# Editing a nanobody against RhuM

The target is a bacterial RhuM protein, possibly a single domain of it: MTTRDIIKVEGKTFSVTGNNVWMTAGETAEIFNTTATAVNTAVKGVLRSGLLKERETMRTDRVDAIISIDVYSLEMIVAVSFRIDTCYTALFRKWLLARLTDRPTGGGISYIFSLGRNNFCSA

The starting design is a 113-residue nanobody: QVQLQESGGGLVQAGGSLRLSCAASGNITIRVYNGWYRQAPGKEREFVAAIIDDGKTYYADSVKGRFTISRDNAKNTVYLQMNSLKPEDTAVYYCASGYPPYWGQGTQVTVSS

Residues are numbered sequentially along each chain, not by an antibody scheme. All structures and effects on binding are computed estimates, and none has been tested experimentally.

The binder's Tyr33 (CDR1), Tyr58 (CDR2) and framework Phe47 lie against a largely hydrophobic patch formed by target Val63, Ile66 and Ile67, while framework Tyr37 hydrogen-bonds to target Asp64. Binder Val32 and Asp53 meet the start of a target helix, around Thr24, Gly26 and Glu27. In CDR3, Tyr99 reaches target Arg4, Asp61, Val63 and Ile69, and Pro100 and Pro101 rest on target Met1.

Each round edits the template, the best design so far, and is compared with it.

## Round 1

Y58D replaces the CDR2 tyrosine that lies against target Ile67. The edit is expected to hurt, and the template stays. The variant has no reliable modeled placement. A short, charged side chain is probably a poor cover for isoleucine.

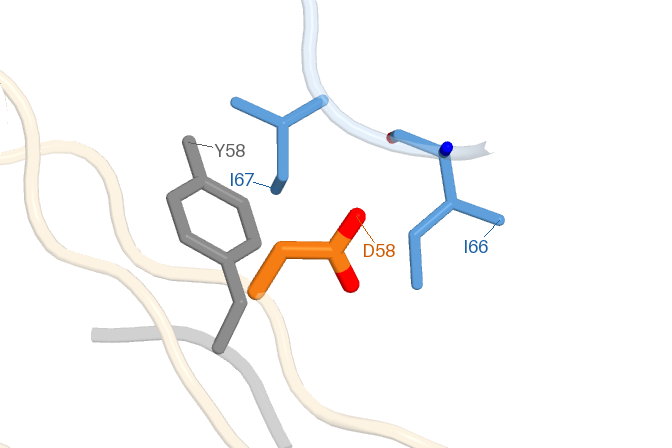
Y58D near target Ile66 and Ile67, with the old side chain gray, the new one orange and target residues blue. In every panel, a dashed line is a polar contact in that particular model; the discussion ignores those that don't recur across predictions.

## Round 2

I52L, D53N and Y58W all alter CDR2. Ile52 grazes target Ile67, Tyr58 rests on it, and Asp53 hydrogen-bonds to target Thr24 and the Gly26 backbone. Together the edits are expected to hurt and are dropped. The binding mode becomes uncertain, and although each swap is chemically conservative, none can be singled out.

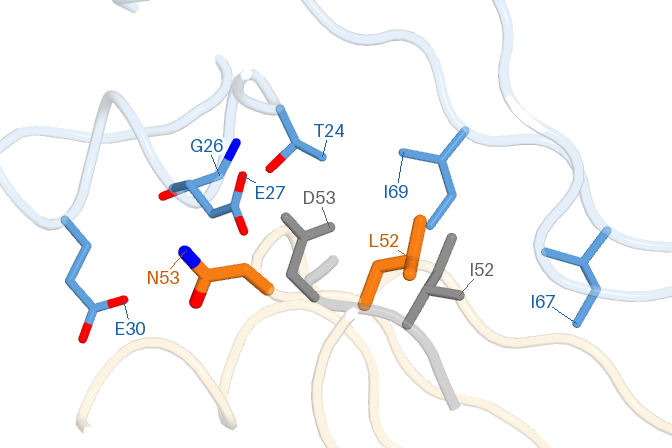
D53N and I52L with target Thr24, Gly26, Ile67 and Ile69.

## Round 3

I52G removes the side chain that lightly touches target Ile67. This is expected to hurt greatly, so Ile52 stays. No dependable pose emerges. Such a slight contact hardly explains the loss; the isoleucine may support CDR2, which glycine would loosen.

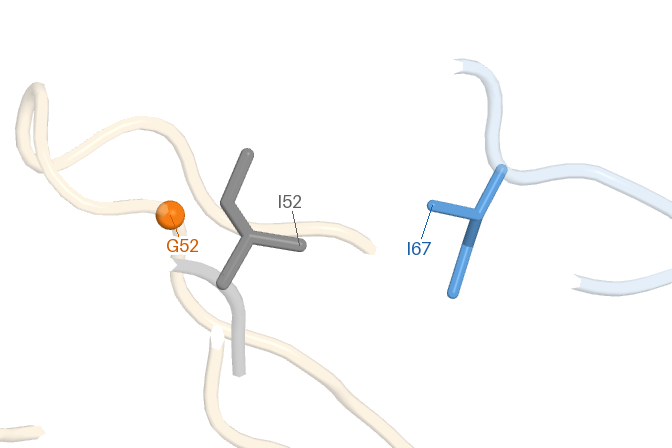
I52G beside target Ile67.

## Round 4

Y33E puts an acid in place of the CDR1 ring covering target Val63 and Ile67. It is expected to hurt and is set aside. The model cannot place the variant with confidence, plausibly because a carboxylate pays to shed water against nonpolar side chains.

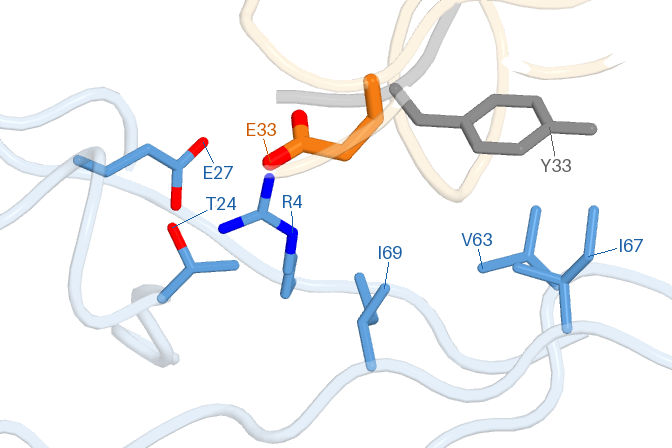
Y33E, overlaid on the earlier design's pose, with target Val63 and Ile67.

## Round 5

Y99N edits CDR3. Tyr99 contacts target Arg4, Asp61, Val63 and Ile69, hydrogen-bonding to Asp61 and, through its backbone, to Arg4. Asparagine is expected to hurt, leaving the template unchanged. The pose is unresolved. A small amide can form hydrogen bonds but probably cannot span the surface the ring covers.

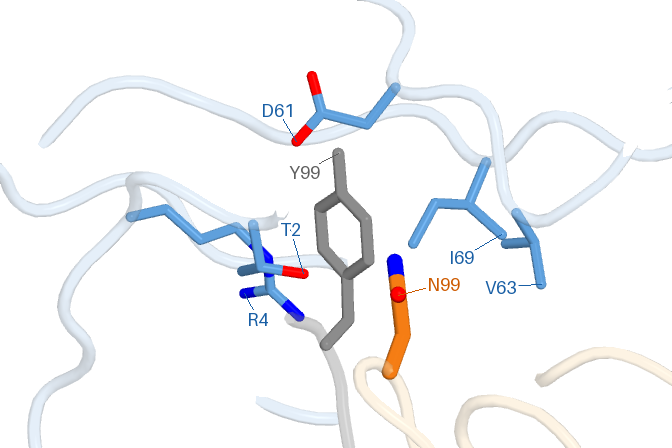
Y99N among target Arg4, Asp61, Val63 and Ile69.

## Round 6

Y99V swaps the same tyrosine, with its reach from target Arg4 to Ile69, for a small hydrophobic residue. This too is expected to hurt and is discarded. Again no trustworthy placement results, suggesting that nonpolar character is insufficient without the ring's size or shape.

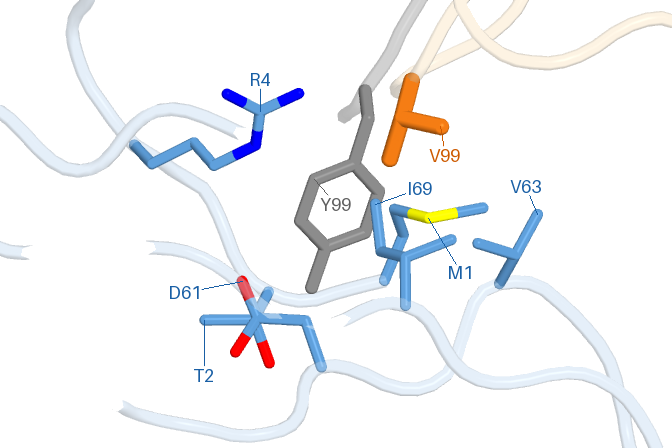
Y99V with target Arg4, Asp61, Val63 and Ile69.

## Round 7

T29S, Y58N and Y99A shrink CDR1 Thr29, which brushes target Glu30, along with Tyr58 on target Ile67 and Tyr99 on target Val63 and its neighbors. The set is expected to hurt, and the template holds. The complex is poorly defined. Losing the tyrosines is a plausible cause given rounds 1, 5 and 6, though these edits are not separated.

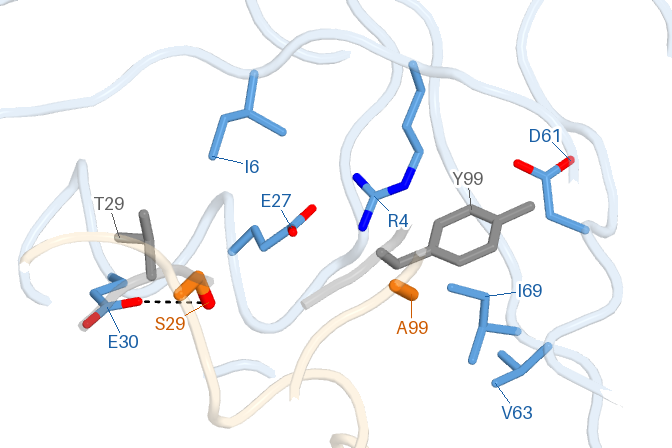
Y99A and T29S with target Arg4, Glu30, Val63 and Ile69.

## Round 8

T29R, D53S and Y99Q change Thr29 beside target Glu30, Asp53 at target Thr24 and Gly26, and Tyr99 between target Arg4 and Ile69. The combination is expected to hurt badly and is not kept. Without a credible pose, any pairing of the new arginine with Glu30 cannot be assessed. Losing the ring at 99 may contribute, but the size of the drop is unexplained.

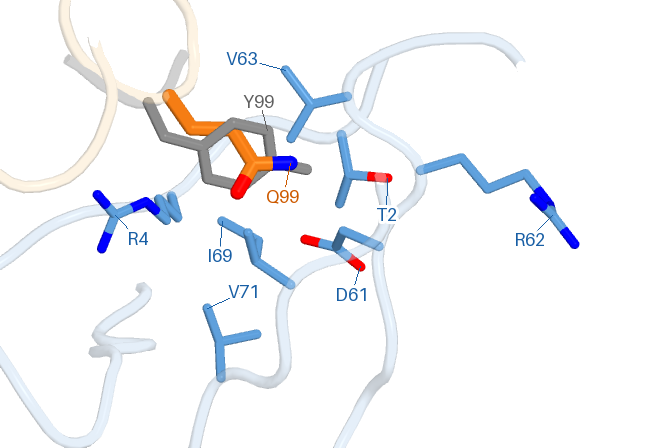
Y99Q, overlaid on the earlier design's pose, with target Arg4, Asp61, Val63 and Ile69.

## Round 9

V32H replaces the CDR1 valine that sits against target Thr24 and Glu27. It is expected to make little difference, so valine stays. His32 instead meets target Gly26 and Glu30, hydrogen-bonding to the latter, and binder Asp53 picks up target Ala36. The new contacts may simply offset the old.

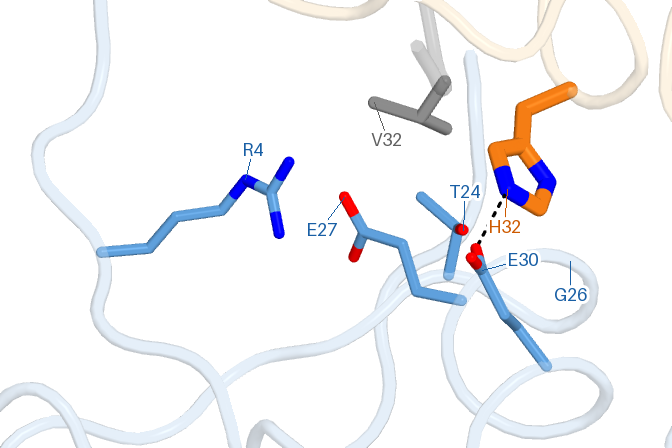
V32H with target Thr24, Gly26, Glu27 and Glu30.

## Round 10

V32Q puts an amide where valine touches target Thr24 and Glu27. The expected effect is neutral, and the template is retained. Gln32 keeps both partners. Binder Asp53 and Asp54 reach target Ala36, with Asp54 hydrogen-bonding to its backbone, while Asp53 loses its bond to Gly26. This looks like an even exchange.

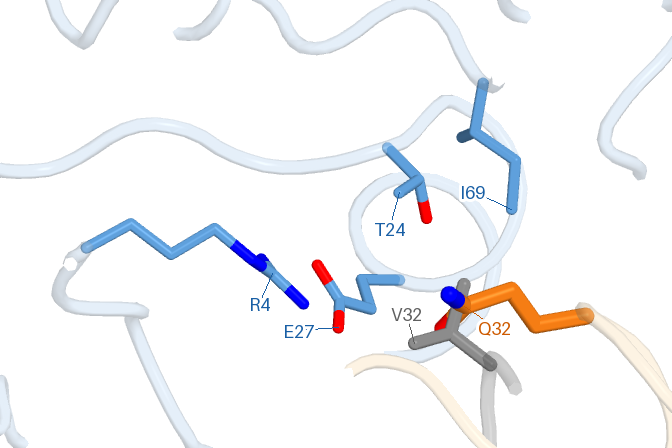
V32Q near target Thr24 and Glu27.

## Round 11

N27S, T29A and Y99F come together. In CDR1, Asn27 has no lasting target contact and Thr29 skims target Glu30; Tyr99 offers its ring and a hydrogen bond to target Asp61. The set is expected to neither help nor hurt and is not adopted.

Ser27 and Ala29 behave like their predecessors. Phe99 keeps target Arg4, Asp61 and Val63 and the backbone bond, but loses Ile69 and the bond to Asp61. Binder Ile52 now meets Ile69, and Phe47 leaves target Asp64. The ring at 99 seems to matter more than its hydroxyl, although the other edits could mask a cost.

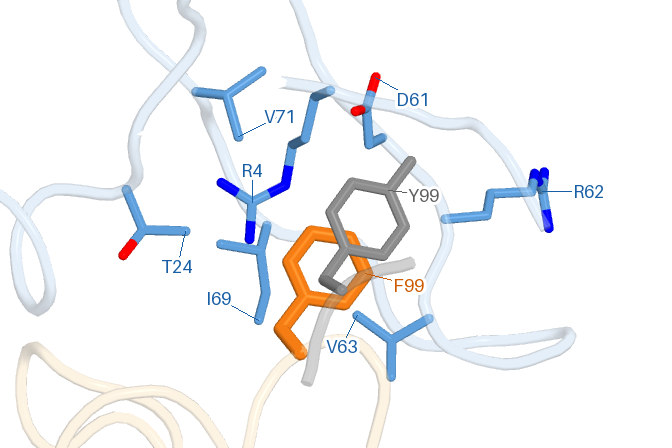
Y99F with target Arg4, Asp61, Val63 and Ile69.

## Round 12

D53I makes a nonpolar residue of the aspartate that hydrogen-bonds to target Thr24 and Gly26. Little change is expected, and the template stands. Ile53 lies against target Gly26 and Glu27, binder Thr29 gains target Ile6, and Phe47 loses target Asp64. Packing apparently can compensate for the missing hydrogen bonds.

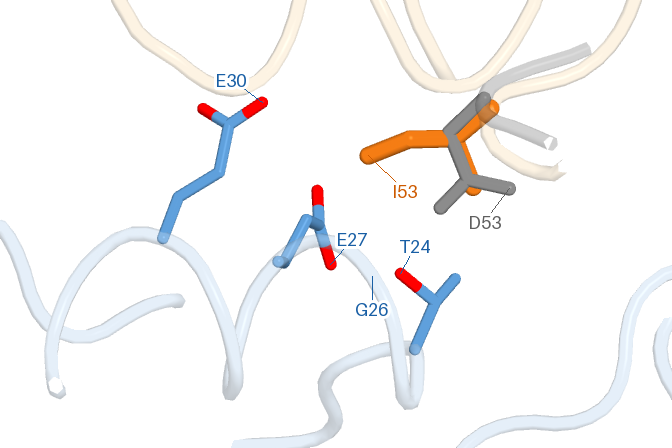
D53I with target Thr24, Gly26 and Glu27.

## Round 13

V32Y, Y58M and Y99I add a ring at Val32, next to target Thr24 and Glu27, and remove those over target Ile67 and around target Val63 and Ile69. The trio is expected to hurt and is left behind. Its placement is uncertain. Aliphatic side chains may be poor substitutes for the tyrosines, or Tyr32 may crowd the helix.

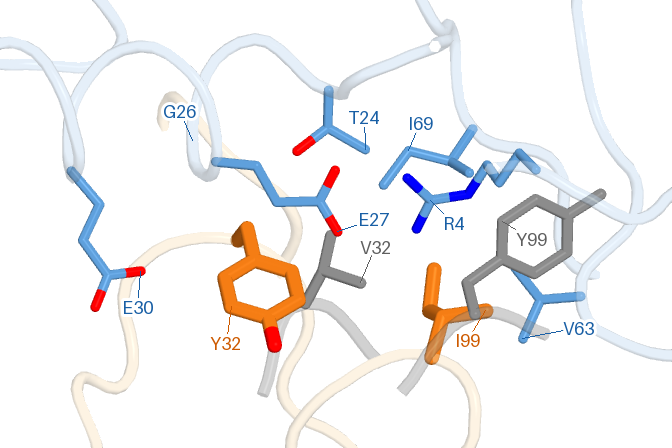
Y99I and V32Y with target Thr24, Glu27, Val63 and Ile69.

## Round 14

V32G strips away the side chain touching target Thr24 and Glu27. Binding is expected to stay about the same, and the edit is not carried forward. Gly32 only grazes target Thr24, Gly26 and Ile69, while binder Ile52 settles against Ile69. With rounds 9 and 10, this suggests that the valine contributes little that is unique.

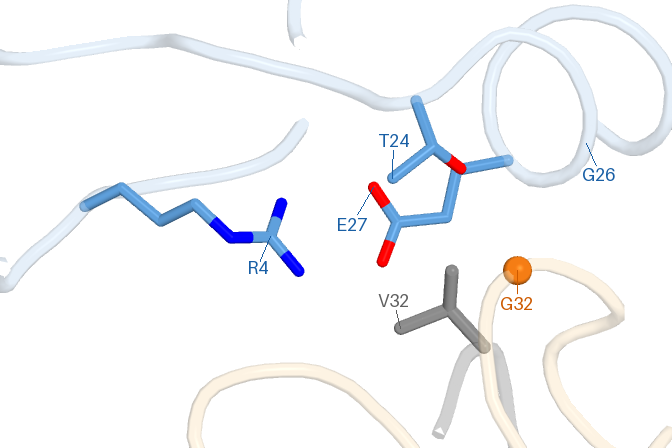
V32G near target Thr24, Gly26 and Glu27.

## Round 15

D53E lengthens by one methylene the acid bonded to target Thr24 and the Gly26 backbone. It is expected to help and becomes the template.

Glu53 keeps both hydrogen bonds. Binder Tyr58 gains target Ile66 as Phe47 loses it, and Tyr37 no longer presses against target Asp64. A carboxylate suits the free backbone NH groups at the start of a helix, and extra reach may let the binder sit more comfortably. The contacts alone do not clearly explain the gain.

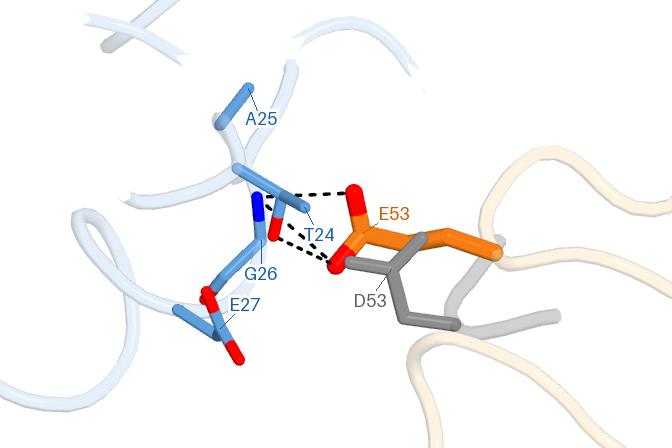
D53E with target Thr24, Ala25, Gly26 and Glu27.

## Round 16

I30V trims a CDR1 residue, while P100K and P101R make CDR3 more basic. In the current template, Pro100 just brushes target Arg4, and neither Ile30 nor Pro101 has a persistent target contact. The set is expected to help, and all three edits are kept.

Lys100 forms a salt bridge with target Asp64 and hydrogen-bonds to the Val63 backbone. Arg101 lies against target Ile6, though close to the like charge of Arg4. Val30 makes no stable contact. Binder Asn27 gains target Glu10, Val32 gains Glu30, and Tyr37 again packs against Asp64, while Tyr33 loses Ile67 and Tyr99 loses Arg4, including the backbone bond. The salt bridge is a plausible source of the gain, but removing prolines may also reshape the loop, and no edit is isolated.

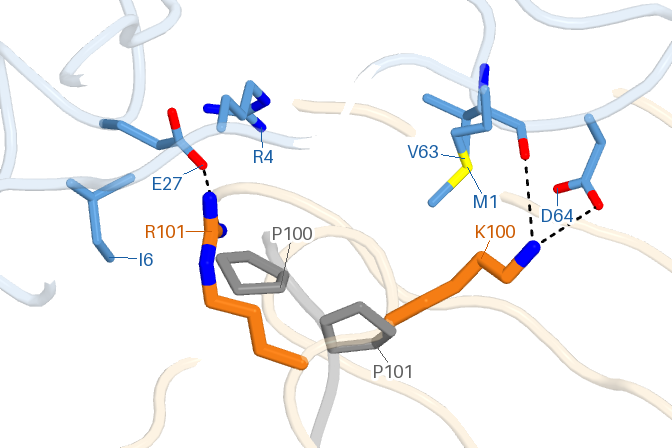
P101R and P100K with target Arg4, Ile6, Val63 and Asp64, the old binder overlaid on the new pose.

## What the target wants

The best design carries I30V, D53E, P100K and P101R: QVQLQESGGGLVQAGGSLRLSCAASGNITVRVYNGWYRQAPGKEREFVAAIIEDGKTYYADSVKGRFTISRDNAKNTVYLQMNSLKPEDTAVYYCASGYKRYWGQGTQVTVSS

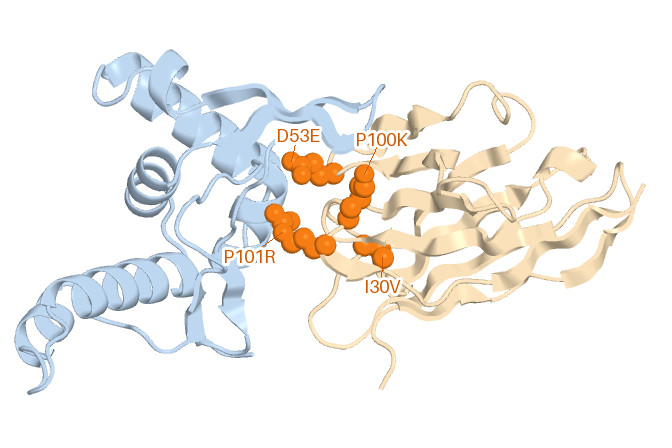
The final complex, with the target pale blue, the binder pale orange and side chains that differ from the start as orange spheres.

This design is predicted to be far better than the start, with a confidently modeled interface.

The predictions favor aromatic cover for the target's hydrophobic patch: binder Tyr33 on Val63, Phe47 and Tyr58 on Ile66 and Ile67, and Tyr99 on Val63 and Ile69, now also reaching Thr24 and Glu27. Phenylalanine appears tolerable at 99. Binder Ile52 is worth keeping despite its slight initial contact.

Around that patch, they favor complementary polar groups: binder Glu53 at target Thr24 and Gly26, and Tyr37 and Lys100 at target Asp64. Binder Arg31 also forms a salt bridge with target Glu30. Tyr37, Phe47 and Arg31 are never varied, and Lys100 and Arg101 are supported only as part of a set. Binder position 32 is permissive, accepting histidine, glutamine or glycine.

The predictions argue against acids at binder positions 33 and 58, small non-aromatic residues at 99, and glycine at 52.